# Fitting a helical minibinder to an HNH nuclease domain protein

This site on an HNH nuclease domain-containing protein poses a problem of mixed chemistry. Aromatic and aliphatic side chains lie beside positively charged ones, and a loop offers its backbone for hydrogen bonding. A binder has to cover the greasy surfaces without stranding the polar groups among them.

Target sequence: MSGLVRNAGKTCSVNSCERPAHCKSMCQMHYLRLYKTGSLEAKSPLDRLSSKYMVDDSTGCWNWLAYINPDGYGMFKHKGMMTLAHKASYEILVKNVPDGFELDHLCHNRKCVNPKHLRVVTHTVNVWNRIKPVSSTGVMGVSVRESGKYRATLTRNGDVIFRKEFETLSEATAAVEKARYEFEGK

Starting binder, 69 residues: MSPEAIRRLERVLSLQYEDAKDDPKMLAYLTNPDQIRKTAEIVAPLGFSVDDVRRHMHEFLRRMEALAQ

The two are predicted to dock like this:
Amino acid sequence: MSGLVRNAGKTCSVNSCERPAHCKSMCQMHYLRLYKTGSLEAKSPLDRLSSKYMVDDSTGCWNWLAYINPDGYGMFKHKGMMTLAHKASYEILVKNVPDGFELDHLCHNRKCVNPKHLRVVTHTVNVWNRIKPVSSTGVMGVSVRESGKYRATLTRNGDVIFRKEFETLSEATAAVEKARYEFEGK
Amino acid sequence: MSPEAIRRLERVLSLQYEDAKDDPKMLAYLTNPDQIRKTAEIVAPLGFSVDDVRRHMHEFLRRMEALAQ
Repeated sequence: MSGLVRNAGKTCSVNSCERPAHCKSMCQMHYLRLYKTGSLEAKSPLDRLSSKYMVDDSTGCWNWLAYINPDGYGMFKHKGMMTLAHKASYEILVKNVPDGFELDHLCHNRKCVNPKHLRVVTHTVNVWNRIKPVSSTGVMGVSVRESGKYRATLTRNGDVIFRKEFETLSEATAAVEKARYEFEGK
Repeated sequence: MSPEAIRRLERVLSLQYEDAKDDPKMLAYLTNPDQIRKTAEIVAPLGFSVDDVRRHMHEFLRRMEALAQ
């Protein structure tokens, strides 16, 4: 089957494609994809995401290689829309981020898309975390005691609603974050 | 500059172009000095300067425009 395929004036036959037909009733993109790979399927969102970052072994950050917006965040076309790349990464690899929540970079690297470096927070909590000075531990609500233990404290309207001491910063951090989430109802 | 380094640079430029090509504001931003500097940070280990990246991006975009004719 080596004859010319004529597609003048027609659109690509692949579902949801509106490009002009080029060969065998397909646009050039779909024809080349089928010819080269044996499949009309686009690469999965995970495959597309994975091609656009590089791992920095020293920090564990996944540094975005593609488009960076003016604010320093990576951008990624996901579900037909340009979205924040770290949000897309989290939703592809972990779970959807519900309305009223956003993602905070634990690594403080805006180009990082590693889900392990991202924390789900409410918009109100995230604004407070950006505005308030960081404690001596670098974690809001966690302070170091003279004993060397870490105290996790959550205050609301001047009242302490959670306070507990832990042996490690990691434990205290997790406890205060859990308390904040439970207090806010999500 | 080695042919492999140039291929790697052009891969990065292509990744940025593919996301920007359908939005005229994003496409225009690819040559913005701030974006050029950010791209140069990504490819600095390959030995490209900011001026190198600026020249290669402008040439890449000219090639893409010509292909769209």

All structures and effects on binding described here are computed, not measured. Each round makes one change to the parent, the best design so far.

## Helix 1 near target Ser51 and Lys52

Problem 1. Binder Leu15 rests against target Lys52, Leu65 and Ala66. What follows from changing Leu15 to Trp?

Solution. The variant is predicted to bind more weakly, so Leu15 stays. It has no reliable modelled position on the target, which leaves its contacts unknown. The indole may be too bulky for a space that suits leucine.

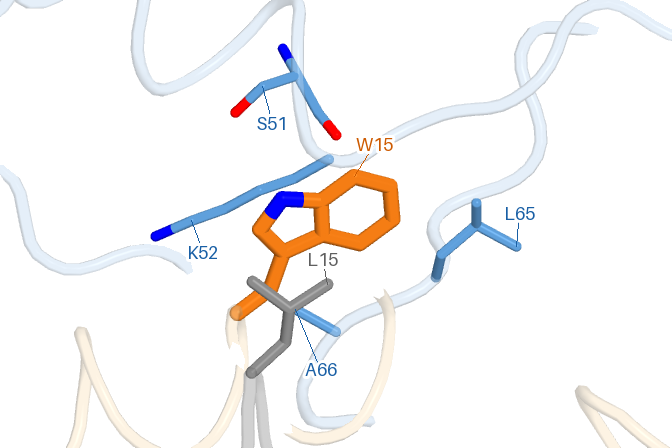
Leu15 to Trp beside target Ser51, Lys52, Leu65 and Ala66, with the old side chain gray, the new one orange and target residues blue. Each close-up shows one of several predicted models, with close polar atoms joined by dashes; the discussion ignores those that don't recur across predictions.

Problem 2. Binder Asp19 forms a salt bridge with target Lys52. How does the design fare on changing Asp19 to Ile?

Solution. The change is predicted to diminish binding and is dropped. No dependable complex emerges. Isoleucine cannot pair with a lysine's charge, so loss of the salt bridge is a likely cause.

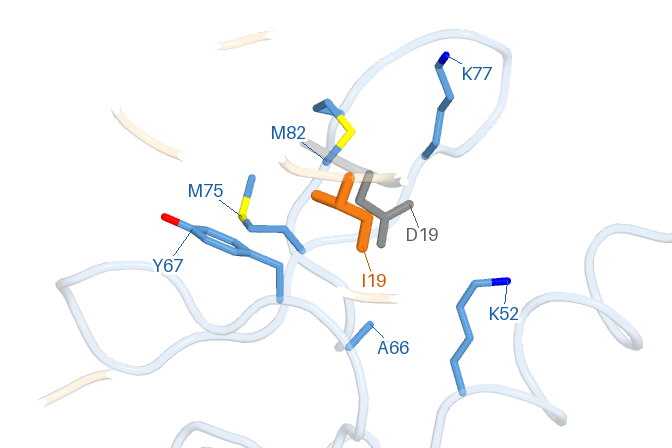
Asp19 to Ile, with target residues including Lys52, Lys77 and Met82.

Problem 3. Binder Arg11 only grazes target Ser51. What is the effect of Arg11 to His?

Solution. Predicted binding is about the same, and the parent is kept. Histidine brushes Ser51 just as lightly, which suggests that neither side chain contributes much.

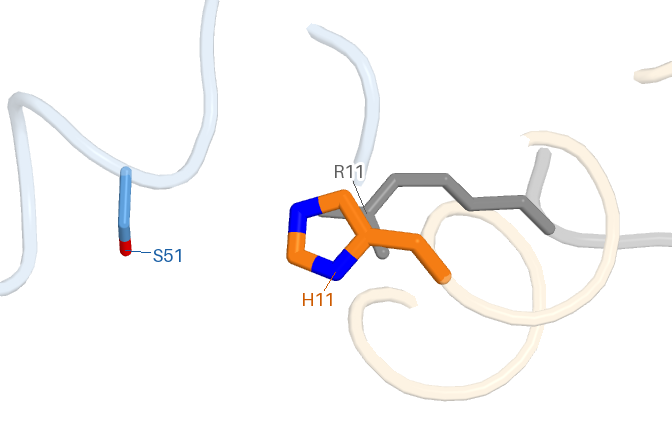
Arg11 to His next to target Ser51.

## Helices 2 and 3 along the target loop

Problem 4. Leu30, in binder helix 2, lies against target Tyr67. What happens with Leu30 to Ile?

Solution. This is a poorer predicted binder, and Leu30 remains. The variant cannot be placed with confidence. Isoleucine matches leucine in size but branches closer to the backbone, which may spoil the fit to the ring or suit the helix less well.

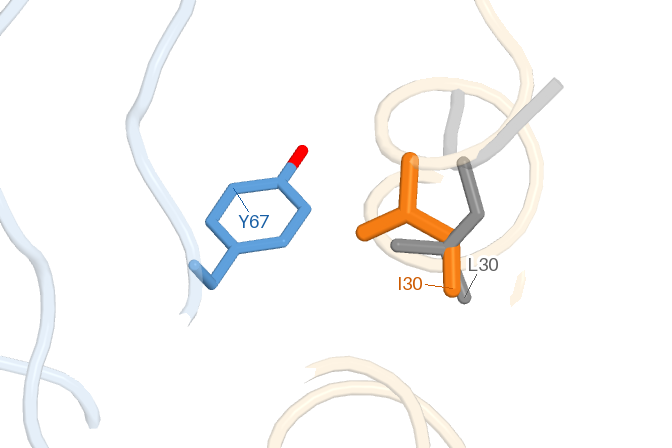
Leu30 to Ile near target Tyr67, with the variant overlaid on the parent's pose.

Problem 5. Ile42, in binder helix 3, makes a nonpolar contact with target Leu65. What does Ile42 to Ala do?

Solution. Weaker binding is predicted, so the parent stands. The variant's placement is uncertain, but a methyl group is probably too short to cover Leu65 as isoleucine does.

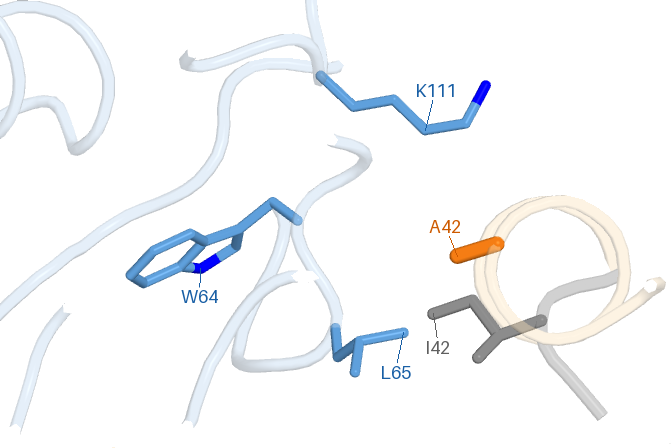
Ile42 to Ala, with target Trp64, Leu65 and Lys111.

Problem 6. Tyr29, in binder helix 2, leans on target Tyr67 and Pro70. How does Tyr29 to Glu compare?

Solution. Predicted binding holds roughly level, and the change is not carried forward. Glu29 keeps only a glancing contact with Tyr67. The binder's aromatic ring therefore seems dispensable despite its packing.

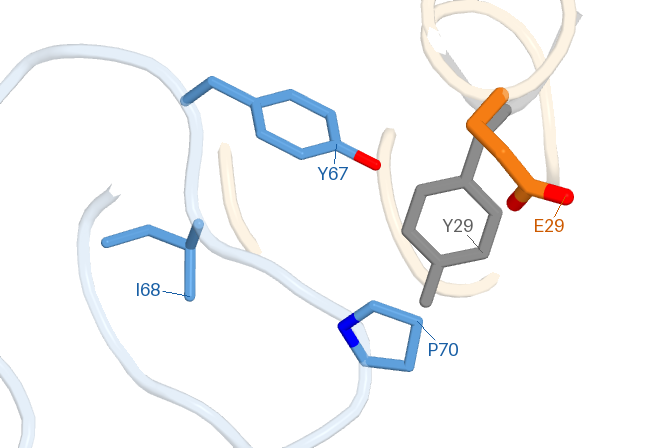
Tyr29 to Glu beside target Tyr67, Ile68 and Pro70.

## Around target Tyr67 and out to the binder's surface

Problem 7. Ala20, in binder helix 1, just reaches target Tyr67. What comes of Ala20 to Leu?

Solution. The change is predicted to boost binding, and this design becomes the parent. Leu20 settles against target Tyr67 and Met82, probably filling nonpolar space that alanine leaves open.

Other contacts shift too. Binder Glu18 gains a salt bridge to target Lys52, and binder Asp19 now lies against target Lys77 and hydrogen bonds to its backbone. Meanwhile binder Met26 leaves target Met82, binder Leu30 leaves target Tyr67, and binder Lys38 loses its hydrogen bond to the backbone of target Pro70. The benefit may reflect this whole adjustment.

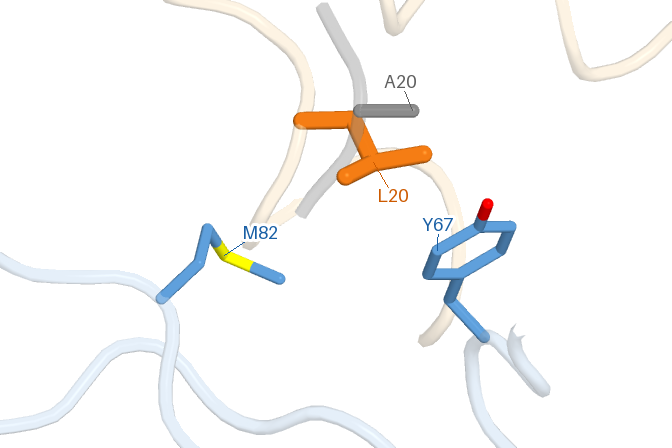
Ala20 to Leu, with target Tyr67 and Met82.

Problem 8. Asp34, in binder helix 3, has no consistent partner on the target. What is the result of Asp34 to Asn?

Solution. The variant is neither a better nor a poorer predicted binder, so Asp34 stays. Asparagine finds no partner either, and the charge here appears to matter little.

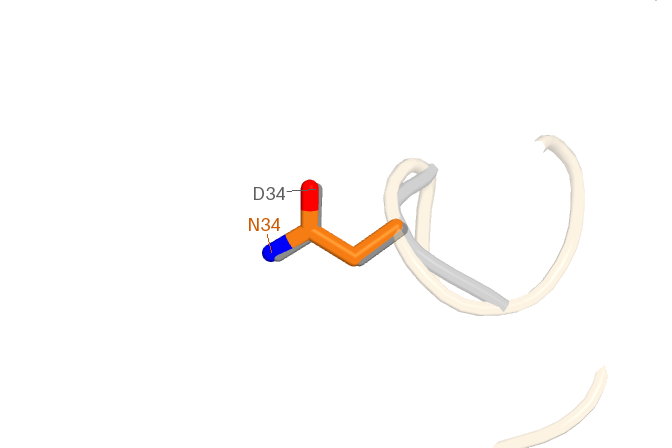
Asp34 to Asn, with the parent overlaid on the new pose and no target residue near enough to draw.

Problem 9. Asn32, in a binder loop, makes no lasting contact with the target. How does Asn32 to His fare?

Solution. Predicted binding is essentially unchanged, as is the parent. Histidine also fails to engage the target, so its ring presumably has little to add.

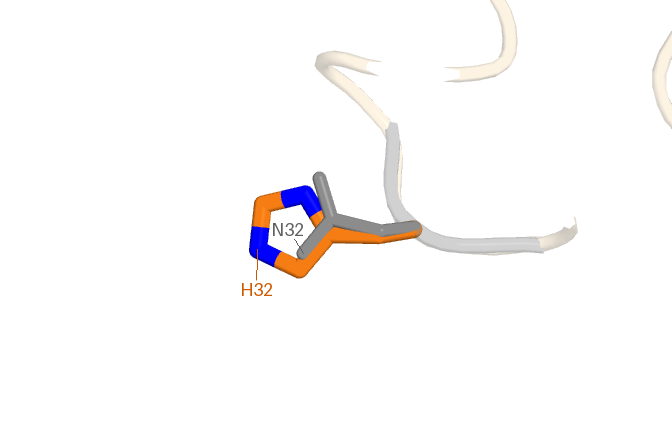
Asn32 to His, with the parent superimposed on the new pose and no target residue within drawing range.

Problem 10. In the current parent, binder Tyr29 sits against target Tyr67. What follows from Tyr29 to Asn?

Solution. The variant is predicted to bind more tightly, and Asn29 joins Leu20 in the parent. Asparagine keeps close contact with Tyr67 and adds a hydrogen bond to it. Its short amide may place a polar group where neither tyrosine nor glutamate does, although glutamate was tested in an earlier parent.

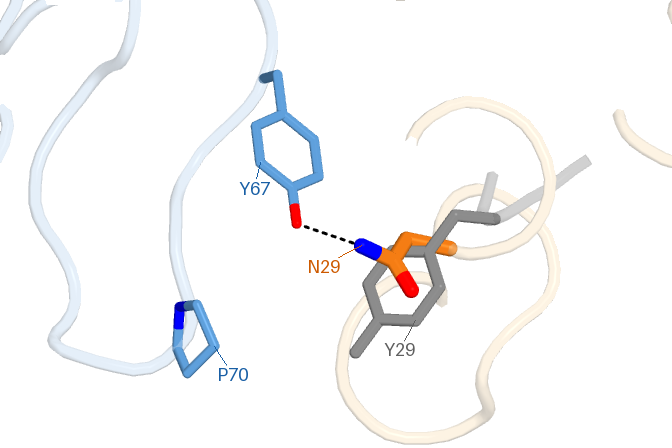
Tyr29 to Asn beside target Tyr67 and Pro70.

Problem 11. Glu59, in binder helix 4, has no regular contact with the target. What does Glu59 to Ala do?

Solution. It makes no clear difference to predicted binding and is set aside. Alanine likewise stays clear of the target, as expected for a position outside the interface.

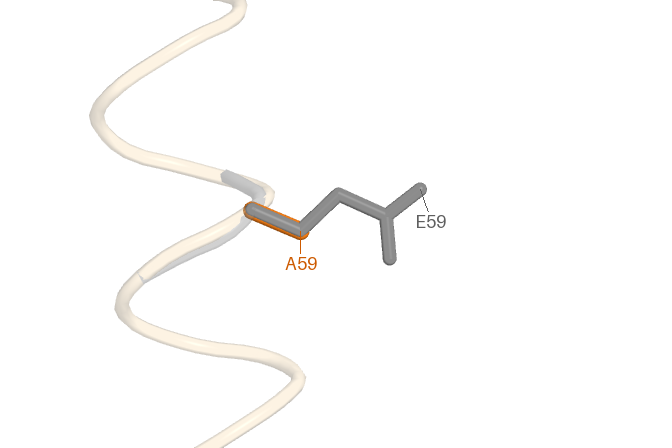
Glu59 to Ala, with the parent overlaid on the new pose and no target residue close enough to show.

## Helices 1 and 3 facing target Leu65 to Ile68

Problem 12. Binder Leu20 nestles against target Tyr67 and Met82. What happens with Leu20 to Phe?

Solution. Binding is predicted to be far weaker, and Leu20 is retained. Phenylalanine still meets both target residues. However, binder Gln16 loses its hydrogen bond to the backbone of target Leu65, and binder Asp22 loses its salt bridge to target Lys77. In exchange, the backbone of binder Leu15 hydrogen bonds to target Lys52, and binder Lys38 comes to rest on target Pro70. The larger, rigid ring plausibly nudges the binder into a less favorable seat.

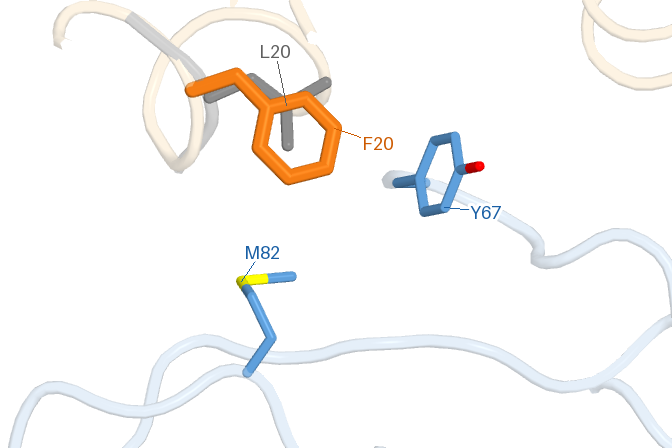
Leu20 to Phe near target Tyr67 and Met82, with the parent overlaid on the new pose.

Problem 13. Gln35, in binder helix 3, contacts target Tyr67 and hydrogen bonds to the backbone of target Ile68. How does Gln35 to Lys compare?

Solution. This is a much poorer predicted binder and is discarded. No trustworthy arrangement of the complex is found. A long, positively charged side chain may be hard to accommodate so close to the target loop.

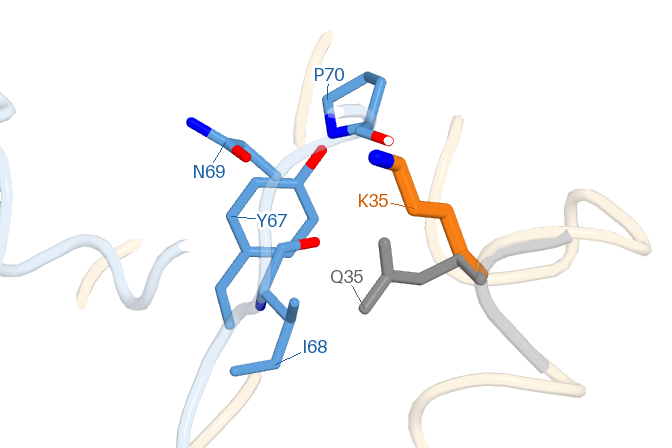
Gln35 to Lys, with the variant overlaid on the parent's pose beside target Tyr67, Ile68, Asn69 and Pro70.

Problem 14. Val12, in binder helix 1, skims target Leu65. What is the effect of Val12 to Ile?

Solution. The two designs are predicted to bind about equally, so Val12 stays. Isoleucine's contact with Leu65 is similarly faint, and its extra carbon apparently covers little new surface.

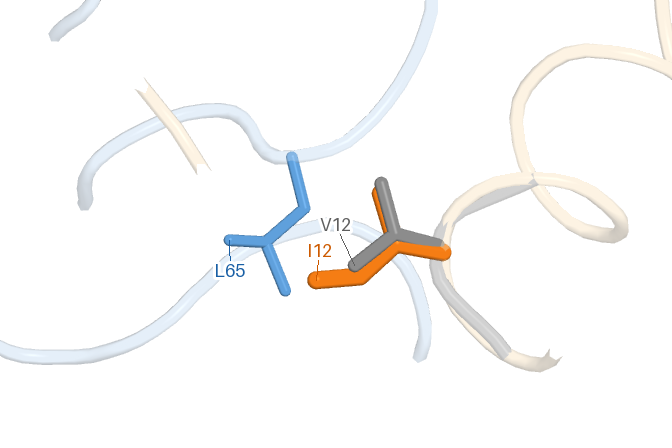
Val12 to Ile near target Leu65, with the parent superimposed on the new pose.

Problem 15. Binder Gln35 still lies against target Tyr67 and bonds to the backbone of target Ile68. What comes of Gln35 to Ala?

Solution. The change is predicted to boost binding and is kept. Alanine gives up the hydrogen bond and only brushes Tyr67, so the contacts do not explain the gain. One reading that also fits the lysine result is that space here is tight, and a long side chain costs more than it returns.

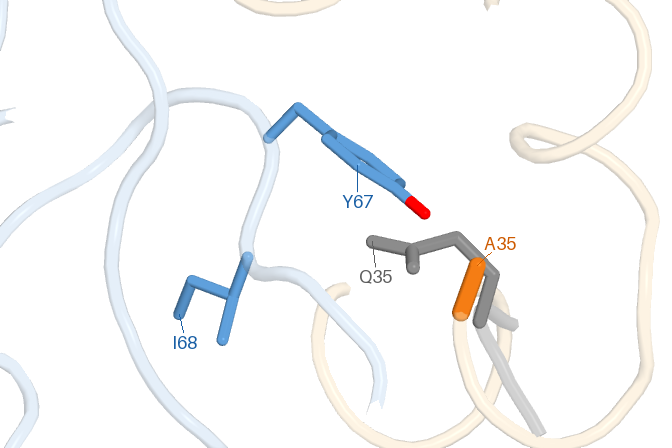
Gln35 to Ala beside target Tyr67 and Ile68.

## The whole interface

The best design combines Ala20 to Leu, Tyr29 to Asn and Gln35 to Ala. It is predicted to bind far more tightly than the starting design, and its interface is modelled with confidence.

Final sequence: MSPEAIRRLERVLSLQYEDLKDDPKMLANLTNPDAIRKTAEIVAPLGFSVDDVRRHMHEFLRRMEALAQ

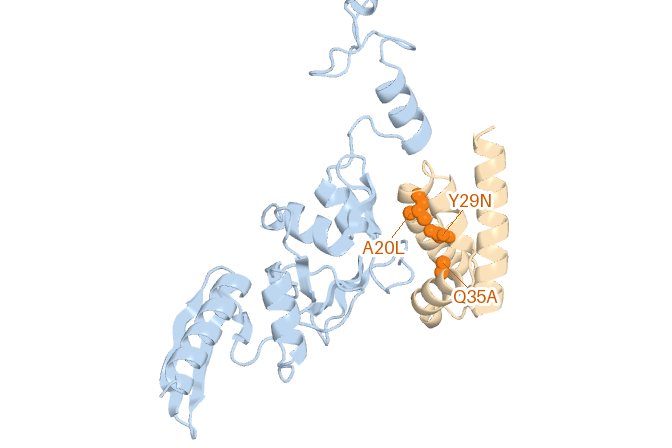
The final complex, with the target pale blue, the binder pale orange and the changed side chains Leu20, Asn29 and Ala35 as orange spheres.

## What this target wants from a binder

The predictions favor medium-sized aliphatic side chains on the nonpolar patches: binder Leu15 and Ile42 against target Leu65, and binder Leu20 against target Tyr67 and Met82. In the final model, binder Met26 and Leu30 also flank Tyr67. Near that ring, a short amide is preferred at binder position 29 and a small side chain at position 35.

Acidic binder residues answer the target's positive charges. Asp19 pairs with target Arg48 and Lys52, Glu18 with target Lys52, and Asp22 with target Lys77. Binder Gln16 and Lys38 hydrogen bond to the backbone of the target loop. Of these polar positions only 19 was varied, so the others' roles rest on modelled contacts alone.

The predictions argue against tryptophan at binder position 15, phenylalanine at 20, isoleucine at 19 or 30, alanine at 42 and lysine at 35. The changes tried at 11, 12, 32, 34 and 59 make little difference. Overall, the favored binder keeps its charge pairs and matches the size and shape of each side chain to the space around target Leu65 and Tyr67.